User: Which surface of Bacillales xanthine dehydrogenase does this 69-residue minibinder cover?

Target: MKTAAIYLAAGTSRRMGTDKRSLFLNGVSLGSIALKNTLLSKLDHIFIITRKGDSLHWLSAFFFLDPMVNKWSQVECEQADKGQGHSIQCGLKRALEYEADAVIILLADQPFVTADIINTLIDSYQKEHRYSFIAAENQHLPMPPILFSKQCFPLLHQLKGDQGARYVIRKSNTGKMISFQDPLLFYDVDTVEDYTLLLNKFGE

Starting binder: MLNNLPTSEGERLAELEIFRDALRAQYRKAPPGERAALVETMTEEFYFFADGPSLAELEQVAAEVVAEN

This is the structural model for those sequences.
Amino acid sequence: MKTAAIYLAAGTSRRMGTDKRSLFLNGVSLGSIALKNTLLSKLDHIFIITRKGDSLHWLSAFFFLDPMVNKWSQVECEQADKGQGHSIQCGLKRALEYEADAVIILLADQPFVTADIINTLIDSYQKEHRYSFIAAENQHLPMPPILFSKQCFPLLHQLKGDQGARYVIRKSNTGKMISFQDPLLFYDVDTVEDYTLLLNKFGE
Amino acid sequence: MLNNLPTSEGERLAELEIFRDALRAQYRKAPPGERAALVETMTEEFYFFADGPSLAELEQVAAEVVAEN
């Protein structure tokens, strides 16, 4: 079984006024923390979805060294600024060329999603191949990371720009939720206030 | 604290192996006179990049890579 990440890194920082992927926590950029956790998982390859022209300046130098450099590819997505659905479709095209059996949707702004969480989804799918999706869930809300099998690929192809992974979950009733009790795992940085709180609680 | 979440033993071991492989590749490419500085720099920088390994563990891995030539 071959699994690939669709690592969503093409979002805008409209509410922050700066590139949130480049913000540091203890000397490491937020986008690098989330990517490191993804690279530590059982995923076979990572497709990093960016806007066209993204220099990847927000990534730590270690990602460009052998052997890590072979574990990911940049996908420049021309319509990524028009919605998450476009970014997912850009990633899915590359995952199909890679012959992936499943994809996992991951966000660059979730630094506390761990390799163990990602592996839990992969392991669950390996045990029971009949599920069209396996989603992380906290307080009854499904959220990334979300594993989609080939059964969901037609629905992913049909996403409109303003739709995301939760839309596909609502259209499919053959999936599984895995509950994680600690909401901190899914903390995402969207505003200056989110980042300030993160620094105050976890920064040095 | 940077992480209120535990770093599993599996994640720590994976970080050590990532460091080993990266250092081995860079060490073999580096001119012999630059190798000592490379090892010191990569060990320290990876310590801050990683969440799990101690500096002593990274130094032990680095010593093993050096011994391999």
């Amino acid at each position: 079984m071959k699994t690939a990440a669709i690592y969503l890194a093409a979002g805008t920082s409209r509410r922050m006024g700066t590139d949130k992927r480049s913000l540091f926590l203890n000397g490491v950029s937020l986008g690098s923390i989330a990517l490191k956790n993804t690279l530590l998982s059982k995923l076979d390859h990572i497709f990093i979805i960016t806007r066209k022209g993204d220099s990847l300046h927000w990534l730590s130098a270690f990602f460009f060294l052998d052997p890590m450099v072979n574990k990911w590819s940049q996908v420049e997505c021309e319509q990524a600024d028009k919605g998450q659905g476009h970014s997912i479709q850009c990633g899915l095209k590359r995952a199909l060329e890679y012959e992936a059996d499943a994809v996992i949707i991951l966000l660059a702004d979730q630094p506390f999603v761990t390799a163990d969480i990602i592996n839990t989804l992969i392991d669950s799918y390996q045990k029971e191949h009949r599920y069209s999706f396996i989603a992380a869930e906290n307080q009854h809300l499904p959220m990334p990371p979300i594993l989609f099998s080939k059964q969901c690929f037609p629905l992913l192809h049909q996403l409109k720009g303003d739709q995301g992974a939760r839309y596909v979950i609502r259209k499919s009733n053959t999936g599984k939720m895995i509950s994680f009790q600690d909401p901190l795992l899914f903390y995402d940085v969207d505003t200056v206030e989110d980042y300030t709180l993160l620094l105050n609680k976890f920064g040095e | 604290m940077l992480n209120n979440l535990p770093t599993s033993e599996g994640e720590r071991l994976a970080e050590l192996e990532i460091f080993r492989d990266a250092l081995r590749a860079q060490y073999r490419k580096a001119p012999p006179g630059e190798r000592a500085a490379l090892v010191e720099t990569m060990t320290e920088e990876f310590y801050f990049f990683a969440d799990g390994p101690s500096l002593a563990e990274l130094e032990q891995v680095a010593a093993e890579v050096v011994a391999e030539n």

Reply: It covers a patch of loops and helices that mixes hydrophobic and charged residues. The binder's opening loop lies against target Leu25, Phe112 and Phe202. Its first helix runs from target Asp116 past Leu40 to Asp66, and its second faces target Lys36, Phe62 and Phe63. All structures and effects on binding described here come from computation, not measurement.

User: What does changing binder methionine 1 to glycine do?

Reply: It is expected to enhance affinity greatly. Met1 has no stable contact, whereas Gly1 grazes target Asn26, and binder Leu2 gains packing on target Ile33. Removing an unused hydrophobic side chain may help the loop settle. This mutant becomes the running best.

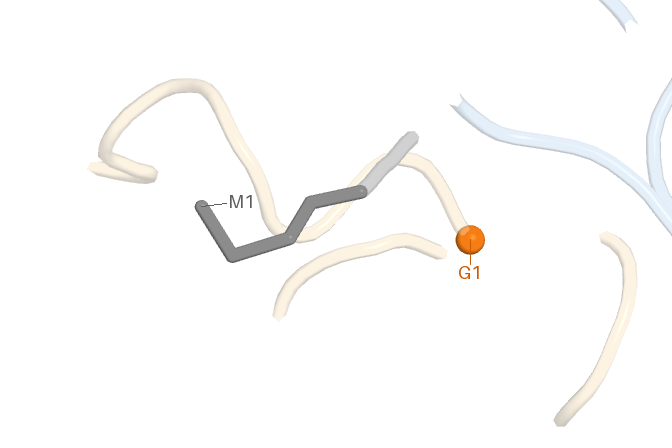
Methionine 1 to glycine, with the old binder overlaid on the new pose: old side chain gray, new residue orange, and no target residue (blue in other close-ups) near enough to draw. Each close-up shows one of several predicted models, with close polar atoms joined by dashes; the description keeps to bonds found in a majority of the models.

User: What about binder phenylalanine 46 to valine together with phenylalanine 48 to valine?

Reply: The pair is expected to reduce affinity sharply. Val46 still meets target Phe62, and position 48 trades glancing contacts with target Asn26 and Val28 for packing on Gly27. Despite gains along the first helix, binder Glu45 loses target Phe62 and binder Phe49 loses target Met68. The second helix may fit less snugly, but neither replacement can be blamed alone, and neither is kept.

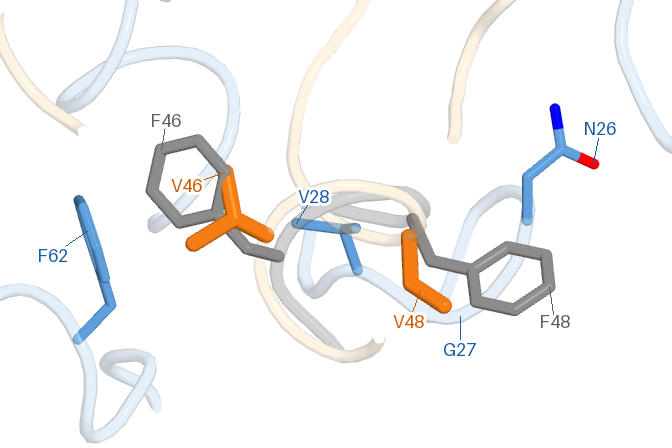
Phenylalanines 46 and 48 to valine, with target Asn26, Gly27, Val28 and Phe62.

User: And binder phenylalanine 49 to glutamate?

Reply: A large reduction in affinity is expected. Phe49 nestles among target Lys36, Ser60, Phe62, Phe63 and Met68, while the mutant cannot be placed reliably. A carboxylate is probably costly to bury in this largely hydrophobic site, so Phe49 stays.

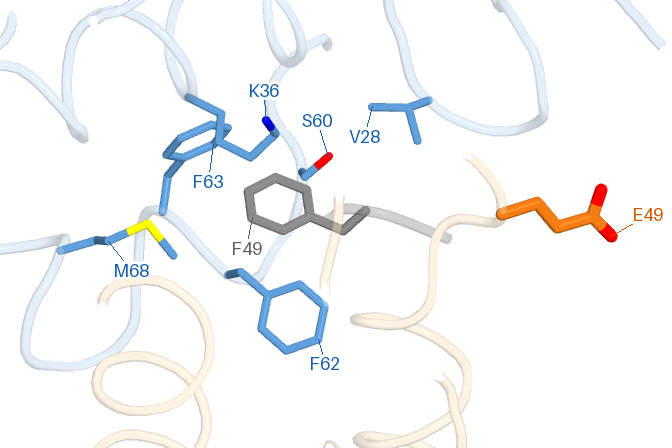
Phenylalanine 49 to glutamate, overlaid on the earlier pose, with target Lys36, Phe62, Phe63 and Met68.

User: How does binder aspartate 51 to serine fare?

Reply: This replacement is expected to enhance affinity, and it is carried forward. A salt bridge to target Lys36 gives way to a light touch. Meanwhile, binder Gly1 gains a backbone hydrogen bond with target Asn26, binder Leu2 reaches target Val28, and binder Asn4 swaps packing on target Phe202 for a hydrogen bond to its backbone. The salt bridge may not repay the cost of stripping water from aspartate.

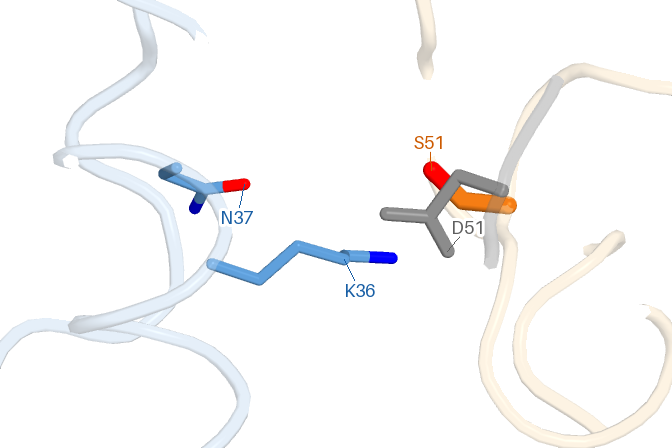
Aspartate 51 to serine, beside target Lys36 and Asn37.

User: What happens with binder glutamate 45 to glutamine?

Reply: Predicted affinity is essentially unchanged. Glu45 rests on target Phe62 and Gln45 has no lasting contact, suggesting that this packing contributes little. The running best keeps Glu45.

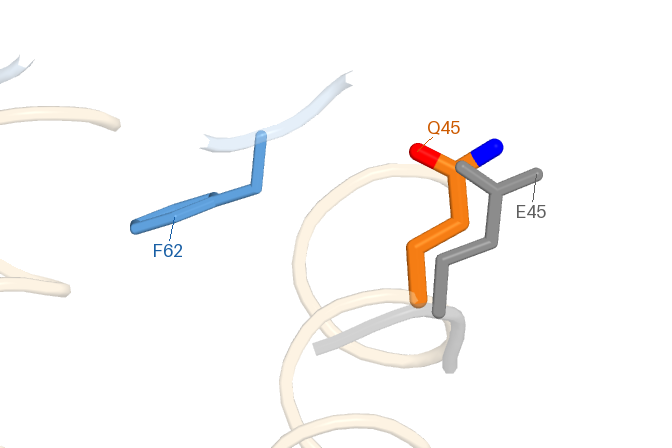
Glutamate 45 to glutamine, with target Phe62.

User: And binder glutamate 11 to arginine?

Reply: That is expected to reduce affinity substantially, so Glu11 stays. Although close to the negatively charged target Asp116, glutamate forms hydrogen bonds with target Thr114 and the backbone of Ala115 and Asp116. Arg11 merely leans on target Leu40 and Thr114, and binder Ala14 and Ile18 lose some packing. The site probably needs an acceptor for its backbone NH groups, which arginine's side chain cannot supply.

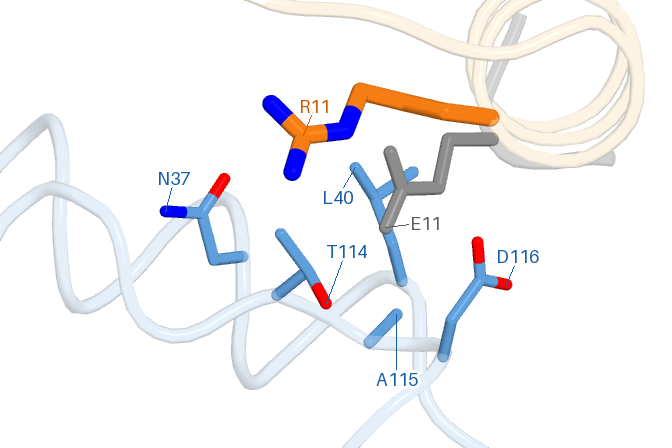
Glutamate 11 to arginine, with target Leu40, Thr114, Ala115 and Asp116.

User: What about binder phenylalanine 48 to isoleucine?

Reply: Enhanced affinity is expected, making this the running best. Phe48 lies against target Asn26 and Gly27, while Ile48 retains only Gly27. Binder Leu5 also loses target Leu25, and binder Glu11 loses target Thr114. Isoleucine may suit this loop's shape better, but the contacts do not explain the gain.

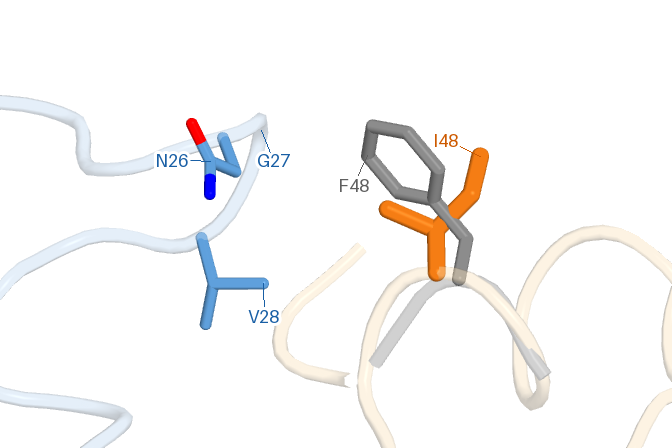
Phenylalanine 48 to isoleucine, beside target Asn26, Gly27 and Val28.

User: What does binder phenylalanine 49 to leucine do?

Reply: It is expected to leave affinity about the same. Leu49 loses target Ser60 but preserves packing on target Lys36, Phe62 and Phe63, along with the backbone hydrogen bond to Lys36. A hydrophobic side chain with enough reach apparently serves without being aromatic. The running best retains Phe49.

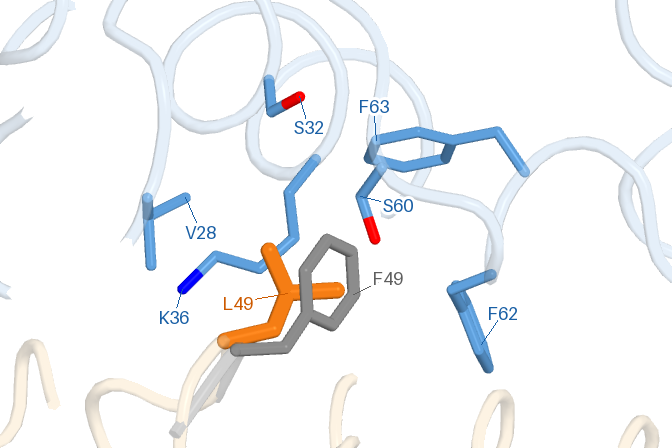
Phenylalanine 49 to leucine, with target Lys36, Ser60, Phe62 and Phe63.

User: And binder aspartate 21 to tyrosine with phenylalanine 49 to tyrosine?

Reply: Together they are expected to reduce affinity greatly, and both are dropped. Tyr21 sits on target Pro67, as Asp21 does. Tyr49 gains target Val28 and a hydrogen bond to Ser60, but stops packing against Lys36 and Phe63. Binder Ile48 also loses target Gly27. This mutant alone cannot separate the two replacements' effects.

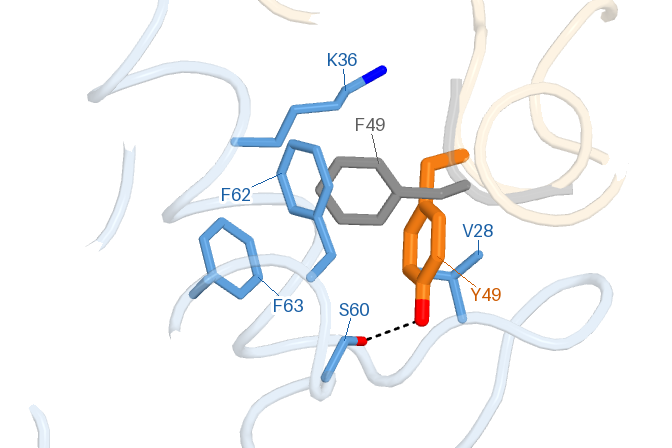
Phenylalanine 49 to tyrosine in the double mutant, with target Val28, Lys36, Ser60, Phe62 and Phe63.

User: How does binder phenylalanine 49 to tyrosine fare by itself?

Reply: It is expected to reduce affinity, though less than the pair. Here Tyr49 keeps target Lys36, Phe62 and Phe63 but loses Ser60, much as leucine does, so the penalty may come from accommodating its polar hydroxyl. The comparison suggests that Tyr21 adds a cost in the double mutant. Phe49 remains.

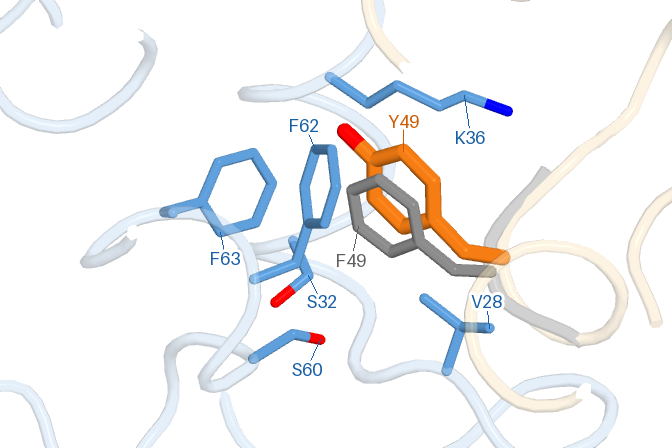
Phenylalanine 49 to tyrosine alone, with target Lys36, Ser60, Phe62 and Phe63.

User: What about binder lysine 29 to glutamine?

Reply: Expected affinity is much reduced, so Lys29 stays. Lysine only brushes target Asp66 in the running best, though they form a salt bridge in the starting design. The mutant has no dependable pose. Lost charge attraction may matter, but so light a contact does not fully explain the effect.

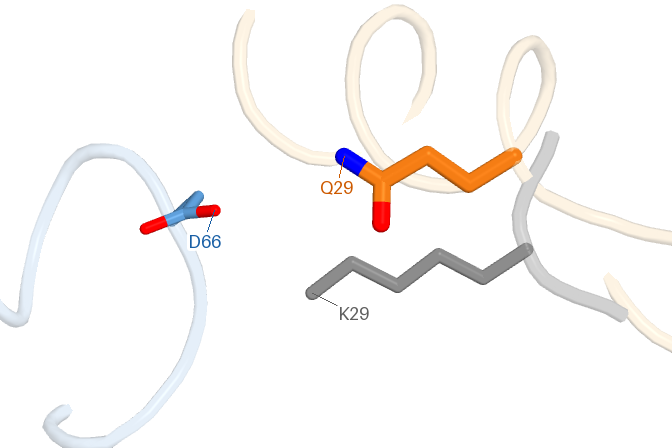
Lysine 29 to glutamine, with target Asp66.

User: And binder serine 51 to alanine?

Reply: No appreciable change in affinity is expected. Ser51 hydrogen-bonds to target Lys36, which Ala51 only skims, and binder Phe49 loses its backbone bond to that lysine. Serine's advantage over aspartate therefore seems to come from removing the charge rather than adding a hydroxyl. Ser51 is retained.

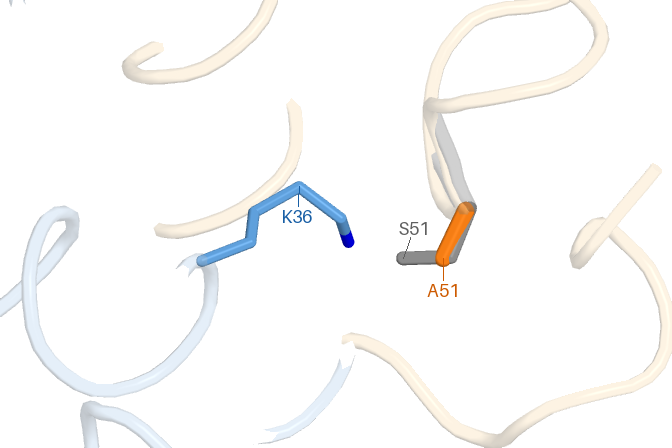
Serine 51 to alanine, beside target Lys36.

User: What happens with binder leucine 5 to valine?

Reply: Affinity is expected to hold steady. Leu5 touches target Phe112 and Phe202, while the shorter valine reaches only Phe112, which appears sufficient. The running best keeps Leu5.

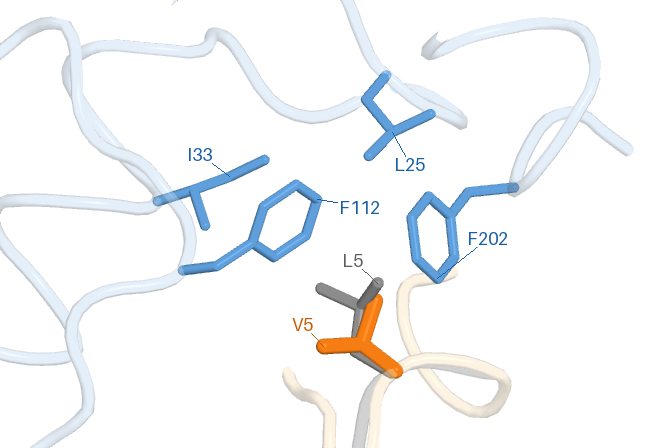
Leucine 5 to valine, with target Leu25, Ile33, Phe112 and Phe202.

User: How about binder glycine 1 to arginine?

Reply: This mutant is expected to match the running best in affinity, and Gly1 stays. Arg1 loses the backbone-to-backbone bond with target Asn26, but its main chain keeps other hydrogen bonds to target Asn26 and Glu204. Since a long side chain is tolerated, small size alone is unlikely to explain glycine's advantage over methionine.

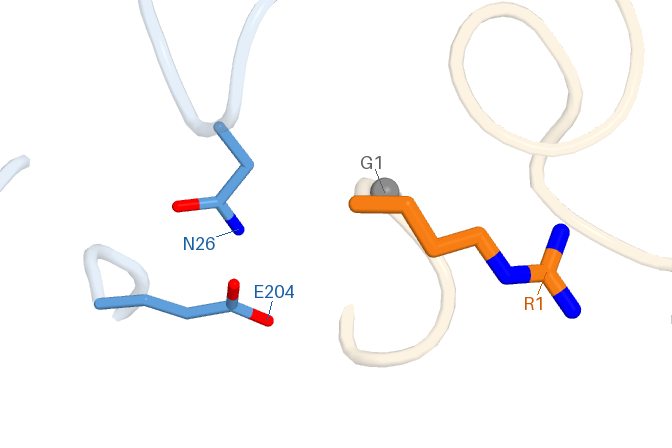
Glycine 1 to arginine, with target Asn26 and Glu204.

User: And binder phenylalanine 49 to valine?

Reply: Valine is expected to reduce affinity severely and is not kept. The backbone hydrogen bond to target Lys36 survives, but packing on target Lys36, Ser60, Phe62 and Phe63 is exchanged for Val28 alone. Valine is probably too short to reach the aromatic pair that phenylalanine and leucine both contact.

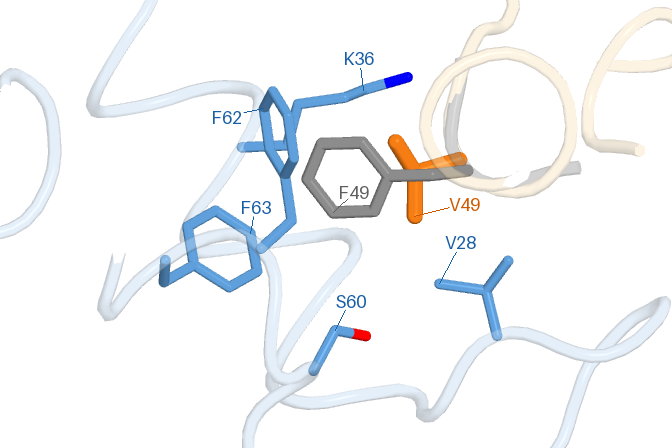
Phenylalanine 49 to valine, with target Val28, Lys36, Ser60, Phe62 and Phe63.

User: What about binder asparagine 3 to glutamine with alanine 22 to leucine?

Reply: The combination is expected to enhance affinity and becomes the running best. Ala22 scarcely reaches target Asp66 and Pro67, whereas Leu22 fits against target Phe62, Leu65 and Met68. Position 3 goes from no stable contact to grazing target Glu204, and binder Glu11, Glu15 and Ala25 also gain contacts. Leucine plausibly fills a hydrophobic gap, but neither replacement is tested alone, so the credit belongs to the pair.

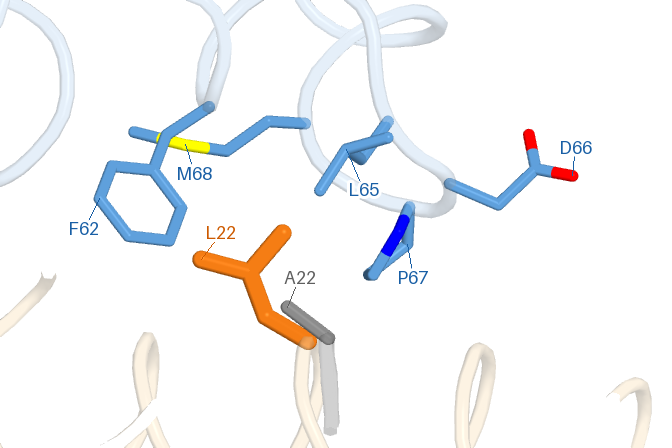
Alanine 22 to leucine, with target Phe62, Leu65, Asp66, Pro67 and Met68.

User: What does binder alanine 50 to methionine do?

Reply: Reduced affinity is expected, so Ala50 stays. Met50 lies against target Lys36, which alanine hardly touches, but binder Glu15 loses its packing on that lysine. Binder Leu22 also trades target Phe62 for Pro67. The added bulk may disturb the first helix's fit.

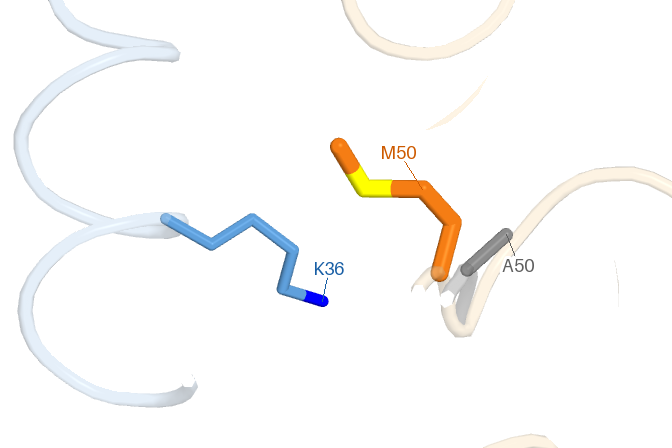
Alanine 50 to methionine, beside target Lys36.

User: Which design comes out best overall?

Reply: It combines methionine 1 to glycine, asparagine 3 to glutamine, alanine 22 to leucine, phenylalanine 48 to isoleucine and aspartate 51 to serine. Together these are expected to enhance affinity greatly over the start, and the interface is predicted with confidence.

Final binder: GLQNLPTSEGERLAELEIFRDLLRAQYRKAPPGERAALVETMTEEFYIFASGPSLAELEQVAAEVVAEN

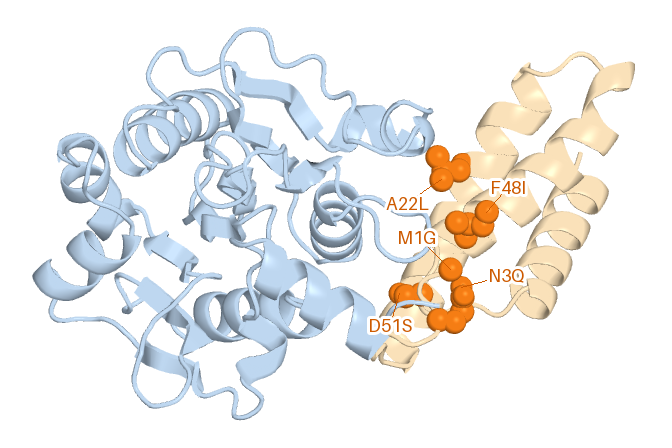
The whole final complex, target pale blue and binder pale orange, with side chains that differ from the start as orange spheres.

User: So what does this target want from a binder?

Reply: The predictions favor phenylalanine or leucine at binder position 49, against target Phe62 and Phe63. They also favor binder Glu11 accepting hydrogen bonds from the backbone of target Ala115 and Asp116, and binder Lys29 placing a positive charge near target Asp66.

Around these binder anchors, they favor hydrophobic Ile48, Leu22 paired with Gln3, small Ala50, a small uncharged residue at 51, and glycine or arginine over methionine at 1. Positions 5 and 45 tolerate the conservative replacements tried.

They argue against glutamate, valine or tyrosine at binder position 49, arginine at 11, glutamine at 29, methionine at 50, paired valines at 46 and 48, and probably tyrosine at 21.